The surface that this binder covers is built from helices of a DUF4345 domain-containing protein from Actinomycetes. Aromatic and small nonpolar side chains fill its middle, and arginines stand around its edges. The binder is a helical miniprotein of 74 residues that meets the target mainly through its second helix.

Target sequence: MRRMAQAQGLFNVLGGVWPLVSIRTFEAVYGPKTDRWLVYTVGGLLTAVGSAQLLSRDPAQLRVARALGVGTAATLLTIDLVYVPKGRISRMYLQDAACEIAWLAGWAWTSPRR

Starting binder sequence: SLEEAAEKAFRIIRESFLTGLARLDEALEKPAKGEISDEEADDRVADAIAQITVSFRTGRFVVVIVEELRADAQ

Co-folded model of the target and the binder:
């Protein structure tokens, strides 16, 4: 559980920090954004979630980190699956969908009741 | 050159991705065979997923950046 929270936390921080550091390269991969302030907001929130996951150590903290990890992965996957087919966001977000599926599967595999 | 740097970067990323897949496969098989504990397998799964997902995202980033650099050079 701890290693899973650390691994996903790092992935989330890297993904969240990306548009904050270079919105240009983020848009180069995922398409131009009409409302960059929303991209910054999501990036900042994702970074905060990932940072909380990285700081989690004891079992109670790790249960919260799992909830954050499952919740964020499910949210991002849902947005990808809903809005890519509608043409509202770039097809490149299917790459993110694949990553989020991998994290959800990883949490299911490493469940304490396995 | 740009082409040489891009080829090297893609080779490194491809190798990292394939290594991550192999690590995932091993981590999923070894607990059932008694070769590693369930706790160690869980840690290896986490590391493998990170390696796969980071490599996958980095590879796309490099493709786009190389294409932008080529366009700017023309």
């Amino acid at each position: 559980m701890r290693r899973m929270a650390q691994a996903q936390g790092l992935f989330n921080v890297l993904g969240g920090v990306w548009p904050l550091v270079s919105i240009r390269t983020f848009e180069a991969v995922y398409g131009p954004k009409t409302d960059r302030w929303l991209v910054y907001t999501v990036g900042g929130l994702l970074t905060a979630v990932g940072s909380a996951q990285l700081l989690s150590r004891d079992p109670a903290q790790l249960r919260v980190a799992r909830a954050l990890g499952v919740g964020t992965a499910a949210t991002l996957l849902t947005i990808d699956l809903v809005y890519v087919p509608k043409g509202r966001i770039s097809r490149m977000y299917l790459q993110d969908a694949a990553c989020e599926i991998a994290w959800l599967a990883g949490w299911a595999w490493t469940s304490p009741r396995r | 050159s740009l082409e040489e740097a891009a080829e090297k970067a893609f080779r490194i990323i491809r190798e990292s991705f394939l290594t991550g897949l192999a690590r995932l496969d091993e981590a999923l098989e070894k607990p059932a065979k008694g070769e590693i504990s369930d706790e160690e397998a869980d840690d290896r799964v986490a590391d493998a997923i990170a390696q796969i997902t980071v490599s996958f995202r980095t590879g796309r980033f490099v493709v786009v950046i190389v294409e932008e650099l080529r366009a700017d050079a023309q």

All structures and effects on binding described here are computed, not measured, and may be mistaken. Each step alters the incumbent, the best design so far. Substituted residues always belong to the binder, and the partners they touch belong to the target.

The first step is F61I+E67K. Phe61 rests on the target's Trp18 and Thr25, while Glu67 has no steady partner. Computed binding goes up, and both substitutions are kept. Ile61 retains Trp18 alone, and Lys67 makes no lasting contact. Elsewhere, the binder's Asp42 gains a salt bridge to Arg113, its Val54 meets Leu14 and its Arg60 meets Val29. A smaller residue at 61 may let the helix settle differently, though the two substitutions cannot be judged separately.

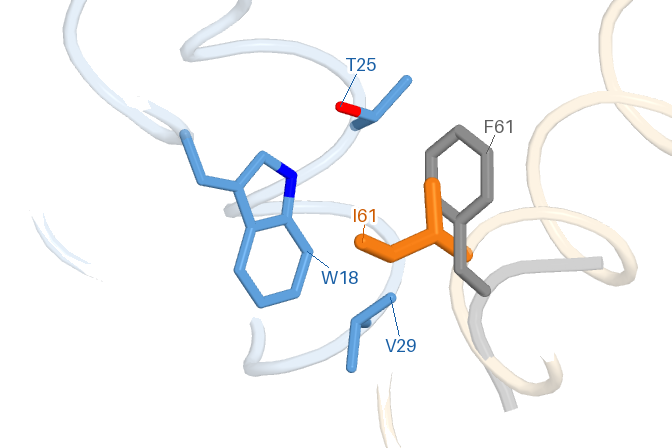
F61I beside the target's Trp18, Thr25 and Val29, with the old side chain gray, the new one orange and target residues blue. The close-ups each come from a single predicted structure, whose polar contacts are dashed; the description keeps to bonds found in a majority of the models.

In D38P+I49N, Asp38 only grazes Arg113, whereas Ile49 lies against Ala102 and Trp103. The pair sends computed binding down. Asn49 keeps both partners and hydrogen-bonds to the backbone of Ala102, and Pro38 brushes Arg114. The new bond may not repay the cost of burying an amide, and proline may also disturb the helix.

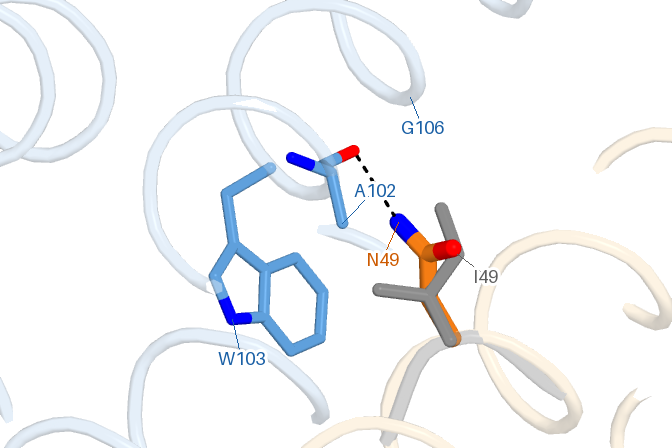
I49N with the target's Ala102, Trp103 and Gly106.

D47R+I49V changes the same isoleucine together with Asp47, which forms a salt bridge with Arg3. Computed binding goes down sharply, and the binder can no longer be placed reliably on the target. Plausibly, Arg47 repels Arg3 while the shorter valine covers less of Ala102 and Trp103.

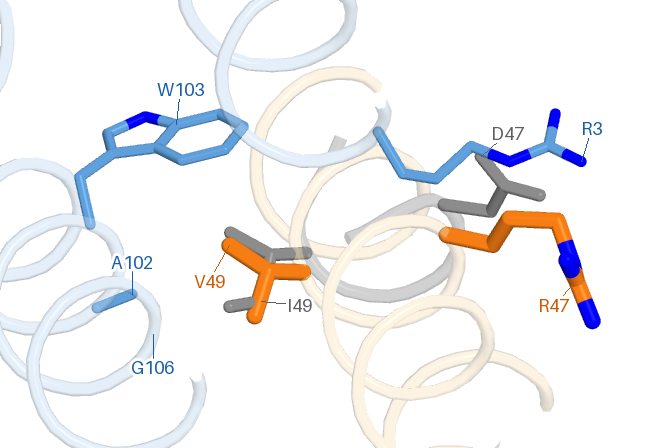
D47R+I49V with the target's Arg3, Ala102, Trp103 and Gly106.

V64G removes a side chain that touches Thr25, Ala28 and Val29. Computed binding goes up, making this variant the incumbent. Gly64 hardly reaches those residues, but other binder contacts shift: Phe56 gains Cys99, Val54 moves from Leu14 to Phe11, and Arg57 exchanges Trp18 for Leu14. Glycine usually destabilizes a helix, so the result suggests that removing bulk here allows a better fit elsewhere.

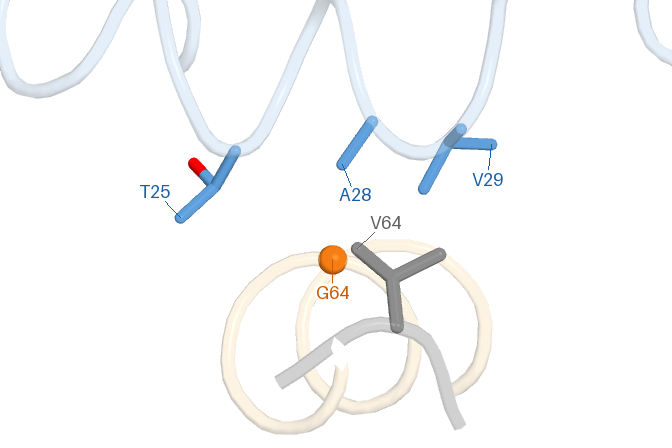
V64G opposite the target's Thr25, Ala28 and Val29.

Next comes A27M+T53V. Ala27, on the first helix, skims Trp109, and Thr53 sits among Phe11, Cys99 and Trp103. With these substitutions computed binding goes down. Met27 finds no steady partner, and Val53 keeps the threonine's neighbours, while the binder's Ala50 loses Trp103 and its Arg60 loses Met92. The contacts do not reveal which substitution is responsible.

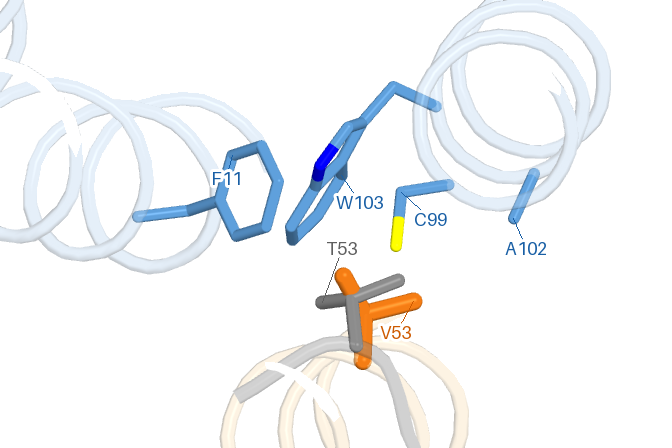
T53V among the target's Phe11, Cys99, Ala102 and Trp103.

F56M+E68V replaces Phe56, which touches Cys99, and Glu68, which lies along Arg24 and Thr25 and pairs with the arginine's charge. Computed binding goes up, and both substitutions are carried forward. Met56 reaches Gln95 as well as Cys99, and Val68 keeps its neighbours without the salt bridge. A flexible methionine may follow this surface better than a rigid ring, although its share of the gain is unknown.

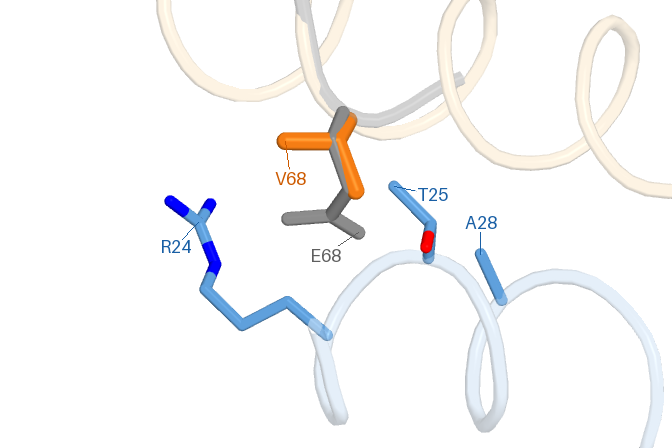
E68V beside the target's Arg24, Thr25 and Ala28.

I49Y+V68Q alters the isoleucine on Ala102 and Trp103 and the new valine on Arg24 and Thr25. Here computed binding goes down. Tyr49 extends to Met4 and Gly106, but the binder's adjacent Ala50 loses Trp103, and Gln68 lets go of Thr25. The large ring may prop the helix away from the target even as it touches more of it.

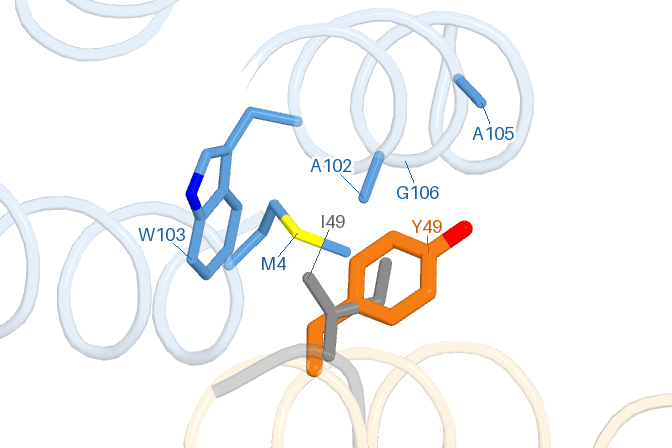
I49Y with the target's Met4, Ala102, Trp103, Ala105 and Gly106.

In D42Y+A46F, the outgoing Asp42 hydrogen-bonds to Trp109 and touches Thr110, and Ala46 nestles against Arg3 and Met4. Computed binding goes down a long way. Tyr42 leans on Trp109 without the hydrogen bond, and Phe46 meets Met4 and Gly106. The binder's Ile49 loses Ala102 and its Ala50 loses Trp103, as though the added rings wedge the helices apart.

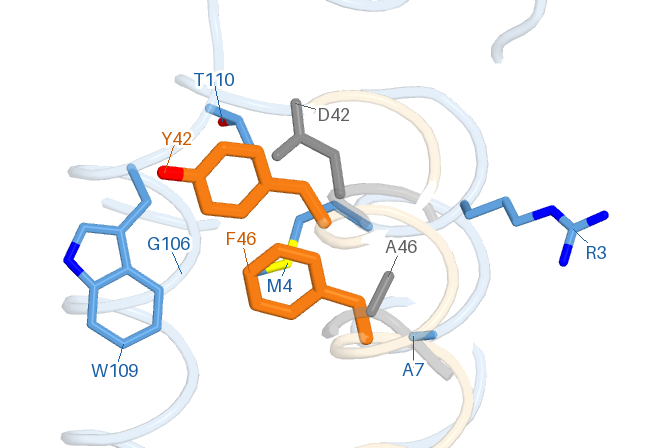
D42Y+A46F with the target's Arg3, Met4, Ala7, Gly106, Trp109 and Thr110.

P31D+A50L exchanges a first-helix proline with no steady partner and an alanine that touches Ala7 and Trp103. Computed binding goes up, and the incumbent takes on both. Asp31 lies against Trp109 and forms a salt bridge with Arg113, while Leu50 adds Phe11 to the alanine's contacts. The binder's Asp38 and Asp42 also engage Arg113, and its Ala41 meets Trp109. Better charge pairing at the edge and fuller nonpolar packing in the middle could each contribute.

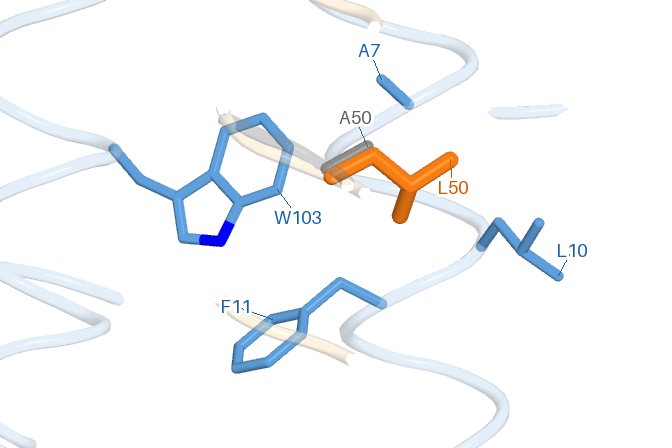
A50L among the target's Ala7, Leu10, Phe11 and Trp103.

V68Y puts a ring where valine touches Arg24 and Thr25. This takes computed binding down. Tyr68 has the same partners, but the binder loses the hydrogen bond from Lys67 to the Ala28 backbone, the salt bridge from Asp72 to Arg24, and the contact of Arg57 with Trp18. Tyrosine's bulk probably unsettles its neighbours.

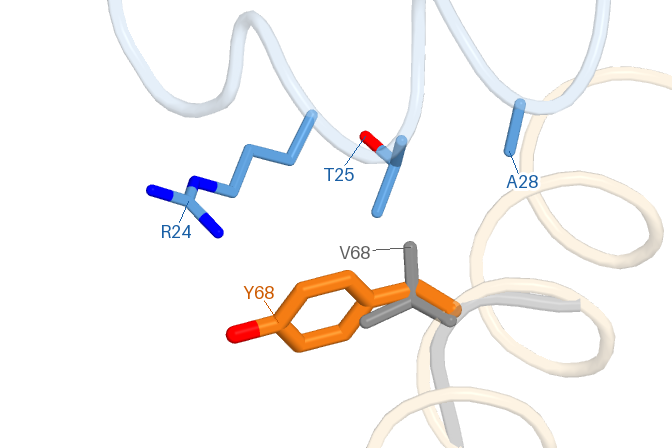
V68Y beside the target's Arg24, Thr25 and Ala28.

I49K+M56S replaces the isoleucine on Ala102 and Trp103 and the methionine on Gln95 and Cys99. Computed binding goes down steeply, and no dependable arrangement of the complex emerges. Placing a charge against a nonpolar patch is likely to be costly, and serine is probably too short to stand in for methionine.

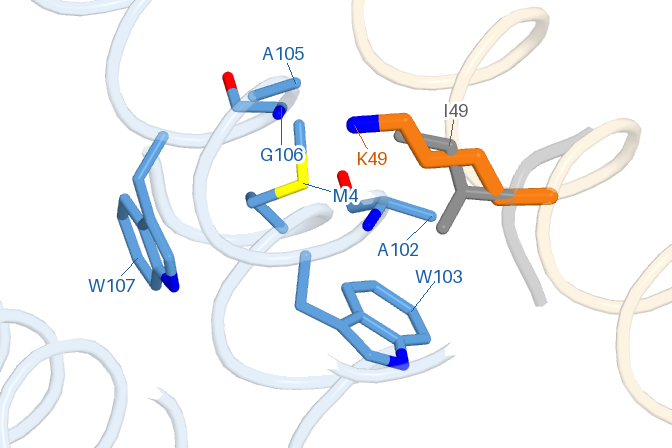
I49K, laid onto the earlier design's pose, with the target's Met4, Ala102, Trp103, Ala105, Gly106 and Trp107.

In L28Y+D38L, Leu28 rests on Trp109 and Asp38 forms a salt bridge with Arg113. Computed binding holds about level, so the incumbent stays. Tyr28 and Leu38 keep the respective partners, without the salt bridge. The binder's Asp42 gains a hydrogen bond to Trp109 as its Ala41 loses touch with that ring, so gains and losses may cancel.

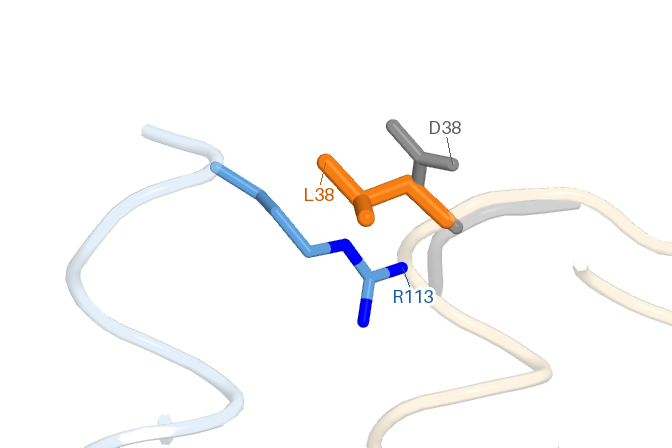
D38L next to the target's Arg113.

V63L lengthens a side chain that touches Val29. Computed binding is essentially unchanged, and the valine is retained. Leu63 also touches only Val29, which suggests that the extra carbon finds nothing new to cover.

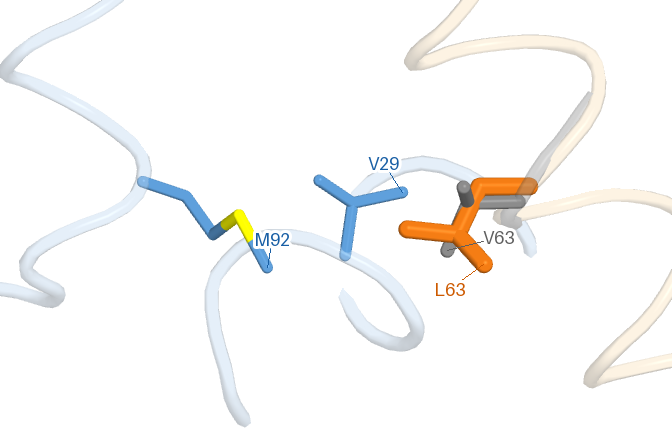
V63L with the target's Val29 and Met92.

D72W replaces the aspartate that pairs with Arg24. Computed binding goes down. Trp72 lies against the arginine but cannot balance its charge, and at the far end of the interface the binder's Asp38 and Asp42 lose their salt bridges to Arg113. An acid seems to suit position 72, though the distant losses have no evident explanation.

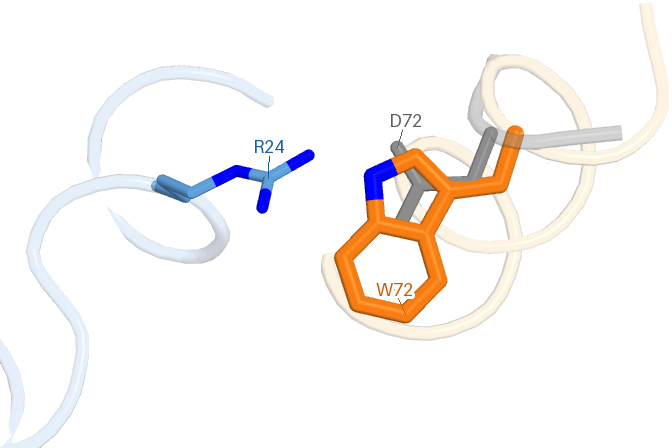
D72W next to the target's Arg24.

D42N+K67R alters Asp42, which touches Thr110 and pairs with Arg113, and Lys67, which lies on Ala28 and hydrogen-bonds to its backbone. Computed binding scarcely moves, and neither substitution is adopted. Arg67 repeats the lysine's contacts, while Asn42 keeps Thr110 and gives up the salt bridge. Other binder acids near Arg113 may make that bridge dispensable.

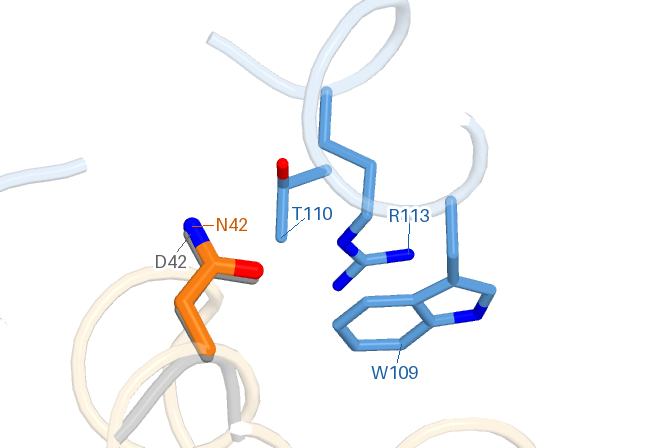
D42N with the target's Trp109, Thr110 and Arg113.

In D31Y+R60M, Asp31 touches Trp109 and pairs with Arg113. Arg60 lies among Val29, Tyr30, Met92 and Gln95, hydrogen-bonding to the tyrosine and glutamine. Computed binding stays about the same, and the incumbent stands. Tyr31 keeps only Trp109, while Met60 touches Trp18, Val29, Met92 and Gln95. Nonpolar packing may make up for the lost polar bonds.

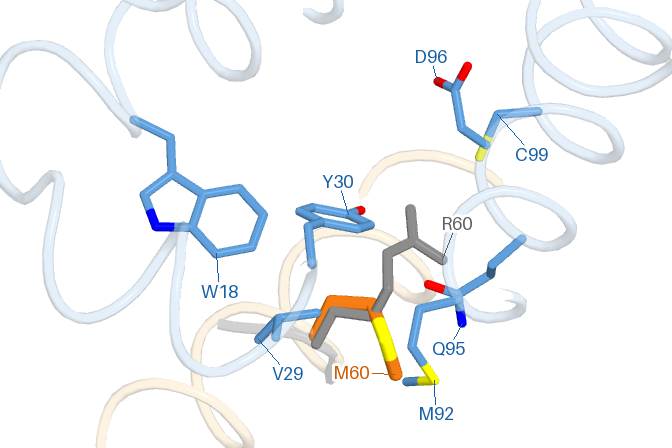
R60M among the target's Trp18, Val29, Tyr30, Met92 and Gln95.

The best design of the series is therefore the one formed by P31D+A50L. Relative to the start it carries P31D+A50L+F56M+F61I+V64G+E67K+E68V. Its computed binding is far higher, and its interface is predicted with confidence.

Final binder sequence: SLEEAAEKAFRIIRESFLTGLARLDEALEKDAKGEISDEEADDRVADAILQITVSMRTGRIVVGIVKVLRADAQ

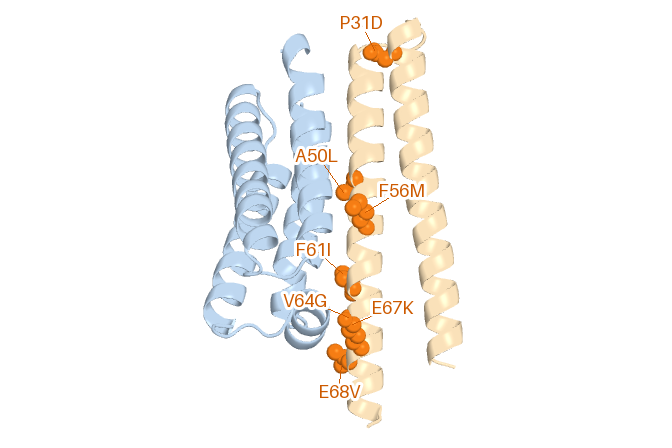
The whole final complex, with the target pale blue, the binder pale orange and the side chains that differ from the start as orange spheres.

For this target, the predictions favor a helix with medium-sized, mostly nonpolar side chains at its centre. The binder's Ile49 covers Ala102 and Trp103, its Leu50 and Thr53 share Phe11 and Trp103, and its Met56 meets Gln95 and Cys99. Further along, its Arg57 and Ile61 rest on Trp18, and glycine is preferred to valine at 64. At the edges, the favored design sets acids against the target's arginines: Asp47 with Arg3, Asp72 with Arg24, and Asp31, Asp38 and Asp42 with Arg113. Individual members of that last group appear replaceable, and binder positions 28, 60, 63 and 67 also allow some latitude.

The predictions weigh against aromatic bulk at binder positions 68 and 72, or at 42 and 46 together. They also suggest preserving Ile49 and the negative charge at 47. Every variant that alters either loses computed binding, although each carries a second substitution that may share the blame.